# A Nanobody Against Cytotoxic and Regulatory T-Cell Molecule, Mutation by Mutation

The target is human cytotoxic and regulatory T-cell molecule, and the binder is a nanobody; each chain is numbered sequentially from its first residue.

Target sequence: MGSLTNHTETITVEEGQTLTLKCVTSLRKNSSLQWLTPSGFTIFLNEYPVLKNSKYQLLHHSANQLSITVPNVTLQDEGVYKCLHYSDSVSTKEVKVIVLATMKGEFCRYPSHWRPLEHHHHHH

Starting nanobody: EVQLVESGGGVVQPGGSLRLSCAASGSTLSVIVEAWYRQAPGKQRELVALITESGPSFSADSVKGRFTISRVNAKDTVYLQMNSLRPEDTALYYCYMFFGSGSDELDYWGQGTLVTVSS

Here is the predicted structure of the unmutated complex.
């Protein structure tokens, strides 16, 4: 055992809801866990928040778990989040987050890439 | 290809100080994380200190208050200032850097620089 499960999860969340990112590893002594934003910024290093004035909240930290929440998600929160596990080696878990937009009291679903609304000629 | 070159290791008496440095060459990607690991003979490699691109850092409990990781803005260079050295700090010290943005992520390890703390 020894490293993160190396696979990509996909999570779909509605705009305005809370996203939970859970990273569970094999138990290792003298290790550290880190969550990264899709842009590569560190959210948490272990239990310590790194990204200042962010909406990210610590849910749980232990020797083998780092779980965080992202309340009130927006379309800008979409992307691939990464959990890094620093033990005798470095491994990653990727979580692809898709955010469902809301319009006119109905939810709209787009693929994992968004385009400016000018292609749809909706009012701004 | 990115290469990491460590320097600054050596032999020092207990209570002494050393400054390790590590320089990266060849990268066009942004650095995300810079870290120092160490491996003592017969022991598993362990994280010593880590610094993020924005500046916040972390040090292992065993070196907290004695070791300080730092980086130079606009350069891919990381330092480890080691004060109040103990025989238990004797190890091969490795530089680690994690580069990239989004899906283009690469990590690299240096060859290591030896630190020996003995009377």
């Amino acid at each position: 055992m020894g490293s993160l499960t190396n696979h990509t999860e996909t999570i779909t969340v509605e705009e305005g809801q809370t996203l939970t990112l859970k990273c569970v590893t094999s138990l290792r002594k003298n290790s550290s866990l880190q969550w990264l934003t899709p842009s590569g910024f560190t959210i948490f290093l272990n239990e310590y928040p790194v990204l200042k004035n962010s909406k990210y909240q610590l849910l749980h930290h232990s020797a083998n778990q780092l779980s965080i929440t992202v309340p009130n998600v927006t379309l800008q929160d979409e992307g691939v989040y990464k959990c890094l596990h620093y033990s005798d080696s470095v491994s990653t878990k990727e979580v692809k987050v898709i955010v469902l937009a809301t319009m006119k009291g109905e939810f709209c679903r787009y693929p994992s890439h968004w385009r400016p609304l000018e292609h749809h000629h909706h009012h701004h | 290809e990115v290469q990491l070159v460590e320097s600054g290791g050596g032999v020092v008496q207990p209570g002494g100080s050393l400054r390790l440095s590590c320089a990266a060459s060849g990268s066009t990607l942004s650095v995300i994380v810079e870290a120092w690991y160490r491996q003592a003979p017969g022991k598993q490699r362990e994280l010593v200190a880590l610094i993020t691109e924005s500046g916040p850092s972390f040090s292992a409990d065993s070196v907290k208050g004695r070791f300080t990781i730092s980086r130079v803005n606009a350069k891919d260079t990381v330092y480890l200032q080691m004060n109040s050295l103990r025989p238990e700090d004797t190890a091969l010290y490795y530089c680690y850097m994690f580069f990239g943005s989004g899906s283009d992520e690469l990590d690299y390890w240096g060859q290591g620089t030896l630190v020996t703390v003995s009377s």

Every structure and every effect described here is a model's prediction, and none has been tested at the bench.

1. The first variant carries D107Q, near the end of the nanobody's CDR3. In the starting design, Asp107 only grazes Val90 of the target. Computed binding goes up, so D107Q is carried forward and this variant becomes the running best. Gln107 makes the same light contact with Val90, while new contacts appear elsewhere: binder Leu47 now meets target Tyr86, Phe58 meets Asn30, and Thr52 moves from Thr42 to Leu45. A plausible reason is that the mutation removes a negative charge from beside a nonpolar valine.

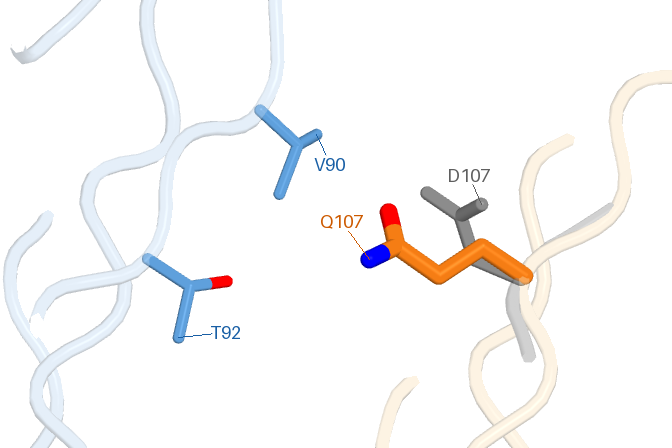
The D107Q mutation beside target residues Val90 and Thr92, with the old side chain in gray, the new one in orange and the target's residues in blue. Each close-up shows one of several predicted models, with close polar atoms joined by dashes; the description keeps to bonds found in a majority of the models.

2. Next comes E105S, also in CDR3. Glu105 lies against target Lys82 and forms a salt bridge with it, but it also sits close to target Glu94, which has the same negative charge. Computed binding stays about level, and the running best is unchanged. Ser105 is too short to do more than brush Lys82 and Leu4. Losing the salt bridge may cost little because the repulsion from Glu94 disappears with it.

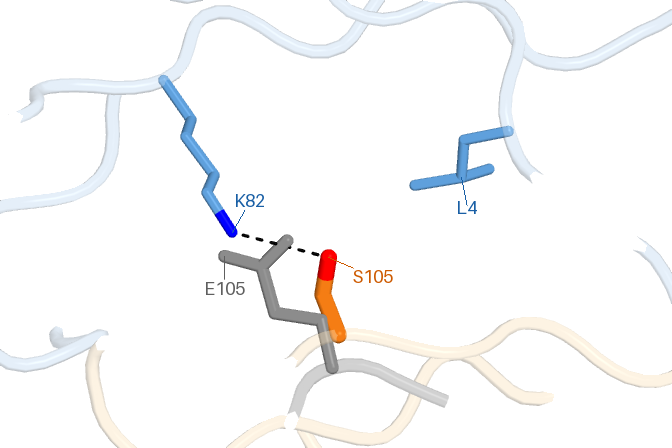
The E105S mutation near target residues Leu4 and Lys82.

3. This variant combines three CDR2 mutations: L50F, T52I and S57D. Leu50 packs against target Leu45 and Tyr86, Thr52 rests on Leu45, and Ser57 just reaches Leu45. Computed binding drops sharply, and none of the three is kept. Phe50 touches Ser32 and Leu45 but no longer Tyr86, Ile52 stays on Leu45, and Asp57 has no lasting contact. Farther away, the framework residues Tyr37 and Gln44 lose their hydrogen bonds to Ser87 and Asp88. The bulkier Phe50 may disturb the fit, but with three mutations made together the blame cannot be assigned.

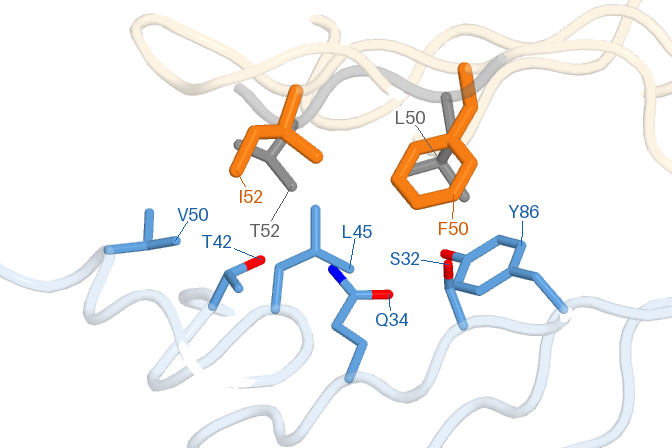
The L50F and T52I mutations among target residues Ser32, Leu45, Val50 and Tyr86.

4. S30R falls in CDR1, where Ser30 has no lasting contact with the target. Computed binding goes up, and S30R joins D107Q in the running best. The side chain of Arg30 forms hydrogen bonds to the backbone of target Ser39 and Gly40 and lies against Phe41. Ile32, two positions along, also settles on Leu36. The likely reason is reach: a long, polar side chain spans a gap that serine leaves empty.

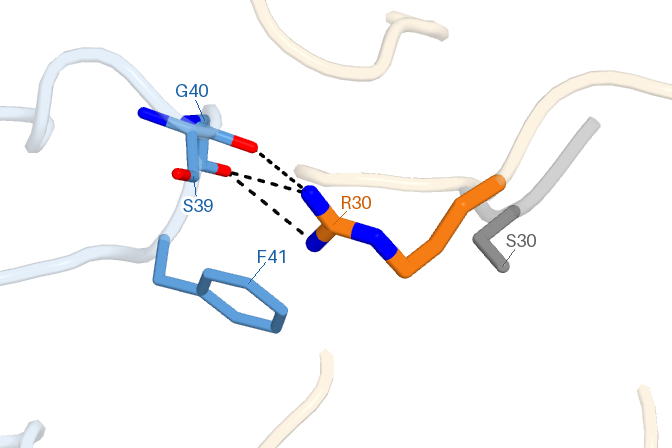
The S30R mutation at target residues Ser39, Gly40 and Phe41.

5. I32M exchanges one nonpolar CDR1 side chain for another. Ile32 packs against target Leu36. Computed binding falls steeply, and isoleucine stays. Met32 sits on Gly40 instead of Leu36, Arg30 loses its hydrogen bond to the backbone of Gly40, and the backbone hydrogen bond from Gly102 to Lys82 is gone. Since both side chains are nonpolar, the difference probably lies in shape, with the longer, more flexible methionine fitting less well than the compact isoleucine.

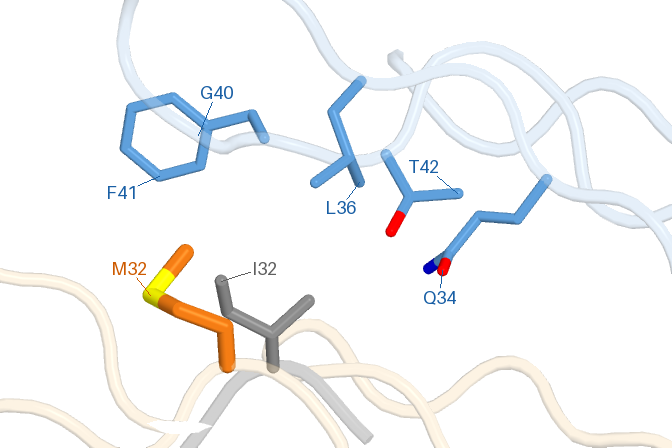
The I32M mutation near target residues Leu36, Gly40 and Phe41.

6. Y96E changes a CDR3 tyrosine that packs against target Tyr86 and Val90. Computed binding collapses, and the running best keeps Tyr96. The model cannot place this variant reliably on the target, so there are no new contacts to interpret. The likely problem is chemical: a charged glutamate takes the place of an aromatic ring that was resting on an aromatic and a nonpolar residue.

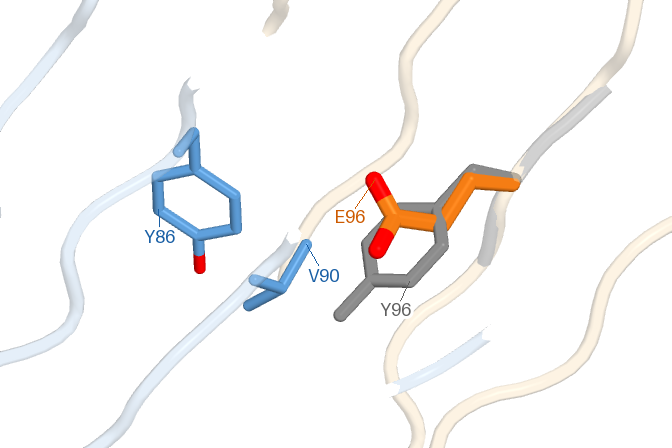
The Y96E mutation at target residues Tyr86 and Val90, with the variant laid onto the earlier design's pose.

7. Three mutations arrive together: F58W in CDR2, and F98W and Q107T in CDR3. Phe58 covers target Asn30 and Ser32, Phe98 packs against Leu84, and Gln107 touches Gly2 while its side chain hydrogen-bonds to the backbone of Ser3. Computed binding drops sharply, and all three are discarded. Trp58 and Trp98 actually touch more, adding Ser31 and Thr92 respectively, but Thr107 holds nothing and Tyr96 loses its contact with Tyr86. Two oversized rings may strain the fit, though this variant cannot show which mutation does the harm.

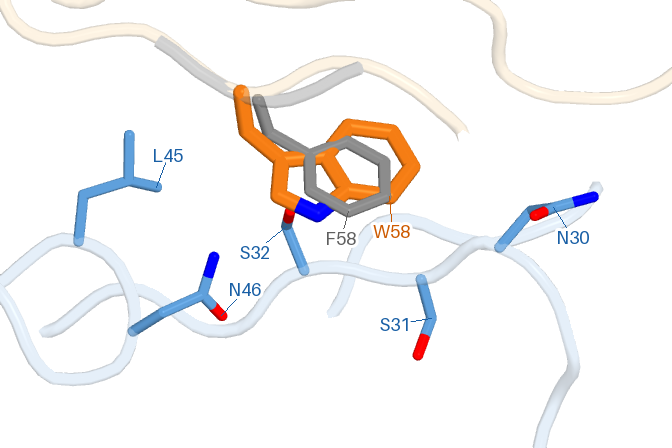
The F58W mutation near target residues Asn30, Ser31 and Ser32.

8. F58I tests the same CDR2 position alone, again starting from Phe58 on target Asn30 and Ser32. Computed binding is practically unchanged, and phenylalanine remains in the running best. Ile58 turns to Leu45, while Thr52 shifts from Leu45 to Thr42. Ala60 leaves Asn30 and Tyr96 leaves Tyr86, but Tyr37 gains Val90. Ile58's nonpolar contact with Leu45 may make up for the lost ring.

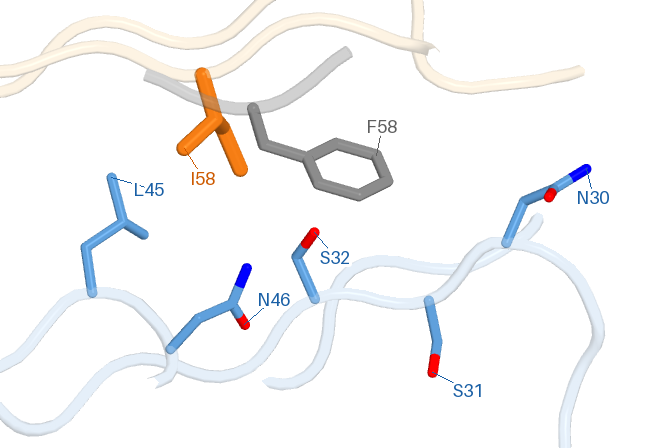
The F58I mutation near target residues Asn30, Ser32 and Leu45.

9. This variant joins I32F in CDR1 to S101G and G102P in CDR3. Ile32 packs against target Leu36, Ser101 lightly touches Ser39, and Gly102 makes a backbone hydrogen bond to Lys82. Computed binding falls steeply, and nothing is carried forward. Phe32 moves onto Gly40 and Phe41, and neither Gly101 nor Pro102 keeps a lasting contact. Arg30 also loses its bond to the backbone of Gly40, despite new contacts from Tyr37 and Trp109 to Val90. Phenylalanine may be too large for isoleucine's place, but the rigid proline is an equally reasonable suspect.

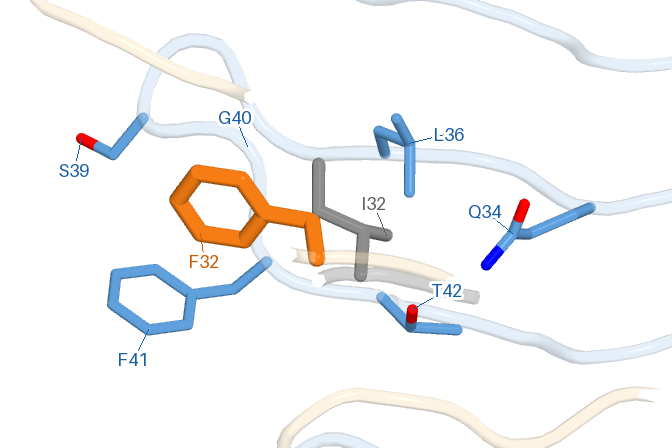
The I32F mutation near target residues Leu36, Gly40 and Phe41.

10. V33S in CDR1, P56L in CDR2 and Q107I in CDR3 are made together. Val33 packs against target Tyr86, Pro56 against Val50, and Gln107 touches Gly2 and hydrogen-bonds to the backbone of Ser3. Computed binding hardly moves, and the running best stands. Ser33 hydrogen-bonds to Tyr86, and Leu56 spreads over Leu45, Tyr48 and Val50. Glu53 gains hydrogen bonds to the side chain and backbone of Thr42. Ile107, however, merely grazes Gly2, and Trp109 loses Met1. Gains and losses may cancel, so the level result says little about any single mutation.

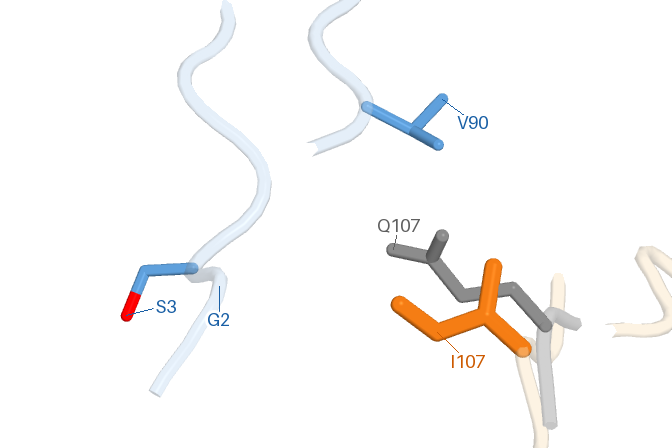
The Q107I mutation near target residues Gly2, Ser3 and Val90.

11. Y96K returns to the CDR3 tyrosine that packs against target Tyr86 and Val90, this time with a positive charge. Computed binding falls steeply, and Tyr96 is retained. Lys96 scarcely meets Val90 and misses Tyr86. Phe98 moves onto both residues, but Gln44 loses Asp88 and Gly102 loses its backbone hydrogen bond to Lys82. The likely reason is that a flexible, charged chain cannot replace an aromatic ring on this surface.

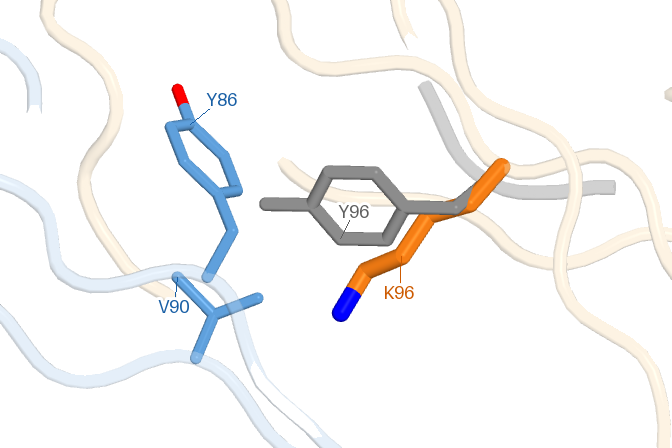
The Y96K mutation at target residues Tyr86 and Val90.

12. Y96D puts a short, negatively charged side chain at the same position, again replacing the tyrosine on target Tyr86 and Val90. Computed binding drops sharply, and the running best does not change. Asp96 makes only faint contact with the two residues. Thr52 gains Thr42 and Gln107 gains Val90, but Gln44 loses Asp88 and Trp109 loses Met1. Aspartate is probably both too small and too polar to cover the patch that tyrosine fills.

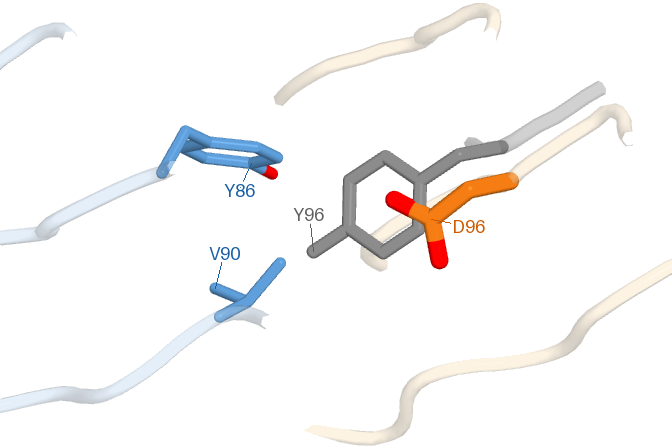
The Y96D mutation at target residues Tyr86 and Val90.

13. E105Q keeps roughly the size of Glu105 but removes its charge, and with it the salt bridge to target Lys82. Computed binding is about the same, and glutamate stays for now. Gln105 still packs against Lys82 and hydrogen-bonds to it. Nearby, Gly102 exchanges its backbone bond with Lys82 for one with the backbone of Ser39, while Arg30 loses its own bond there. A neutral hydrogen bond may be an adequate substitute for the salt bridge.

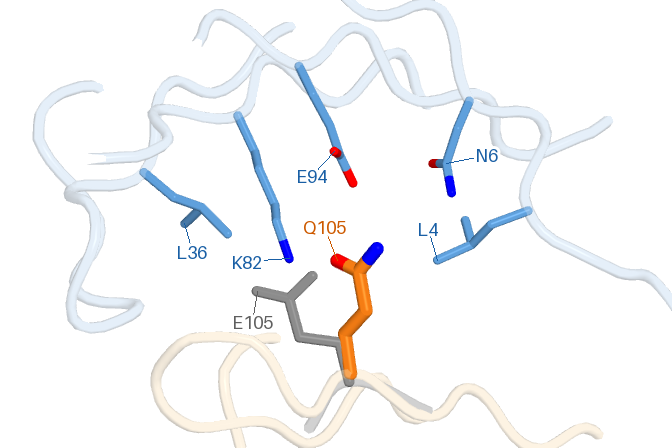
The E105Q mutation near target residues Lys82 and Glu94.

14. V33T in CDR1 is combined with F98L and E105T in CDR3. Val33 packs against target Tyr86, Phe98 against Leu84, and Glu105 against Lys82, with a salt bridge. Computed binding goes up, and all three mutations enter the running best. Thr33 still packs against Tyr86 and adds hydrogen bonds to Tyr86 and Gln34. Leu98 stays on Leu84, and Thr105 stays on Lys82 without the salt bridge. Glu53 gains hydrogen bonds to Thr42, and Ser103 replaces Gly102 in the backbone bond to Lys82. Threonine's mix of polar and nonpolar character may help at position 33, but the gain belongs to the trio.

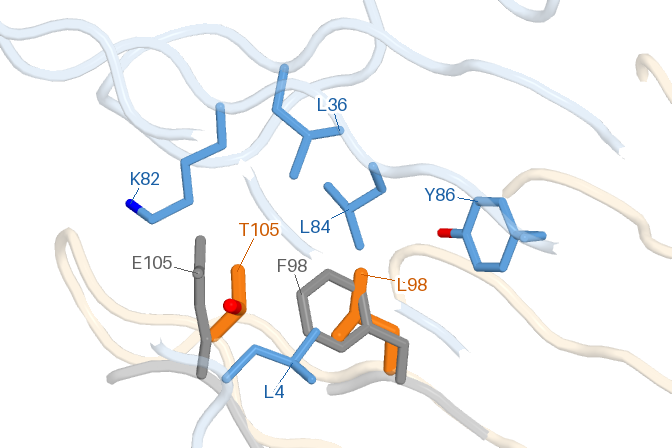
The F98L and E105T mutations near target residues Lys82, Leu84 and Tyr86.

15. E53L and F58S in CDR2 are paired with S103L in CDR3. Glu53 hydrogen-bonds to the side chain and backbone of target Thr42, Phe58 packs against Asn30 and Ser32, and Ser103 makes a backbone hydrogen bond to Lys82. Computed binding stays about level, and none of the three is adopted. Leu53 has no lasting contact, Ser58 hydrogen-bonds to Ser32, and Leu103 keeps the backbone bond. Asp61 loses its backbone bond to Asn30. The contacts alone do not explain why these losses cost so little.

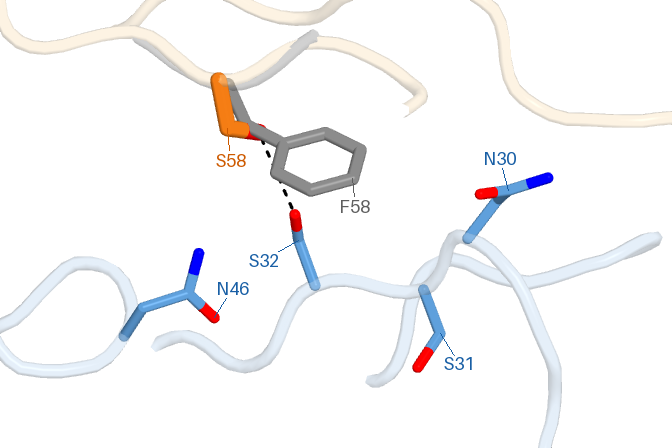
The F58S mutation near target residues Asn30, Ser31 and Ser32.

The overall best is therefore the variant from paragraph 14, which carries S30R, V33T, F98L, E105T and D107Q. Its computed binding is far above that of the starting design.

Final nanobody: EVQLVESGGGVVQPGGSLRLSCAASGSTLRVITEAWYRQAPGKQRELVALITESGPSFSADSVKGRFTISRVNAKDTVYLQMNSLRPEDTALYYCYMLFGSGSDTLQYWGQGTLVTVSS

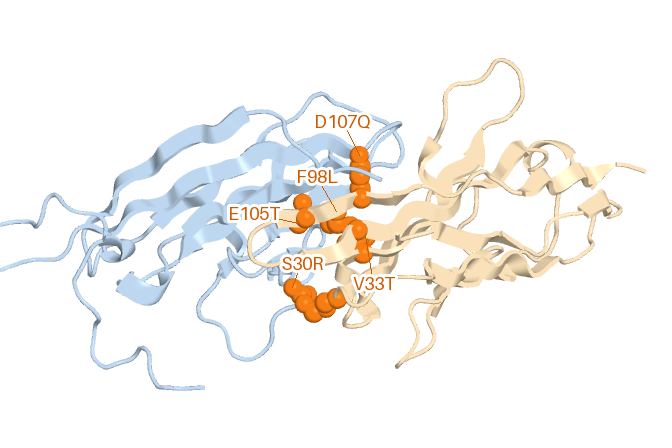
The whole final complex, with the target in pale blue, the nanobody in pale orange and the mutated side chains as orange spheres.

What does this target want from a binder? The predictions favor an aromatic residue at position 96, against Tyr86 and Val90: glutamate, lysine and aspartate each fail there alone, though no other aromatic was tried. Position 32 favors compact isoleucine near Leu36. Methionine fails alone, and phenylalanine fails only in company, so the case against it is weaker.

At position 30, a long side chain that can hydrogen-bond, such as arginine, suits the exposed backbone of Ser39 and Gly40. At position 107, neutral glutamine is preferred to aspartate. Position 105 does not need its negative charge, since serine and glutamine each do about as well as glutamate. Position 58 tolerates isoleucine.

Other lessons are tentative because the mutations came in groups. Threonine at 33 and leucine at 98 belong to a successful trio, whereas tryptophan at 98, proline at 102 and the changes at 50, 52 and 57 belong to failed ones. Framework residues Tyr37, Gln44 and Arg45 hold Ser87 and Asp88 in the final model and were never varied, so leaving them alone is the cautious choice. Above all, the predictions advise against putting charge on the Tyr86 and Val90 patch, and against assuming that a larger side chain, or one with more contacts, binds better.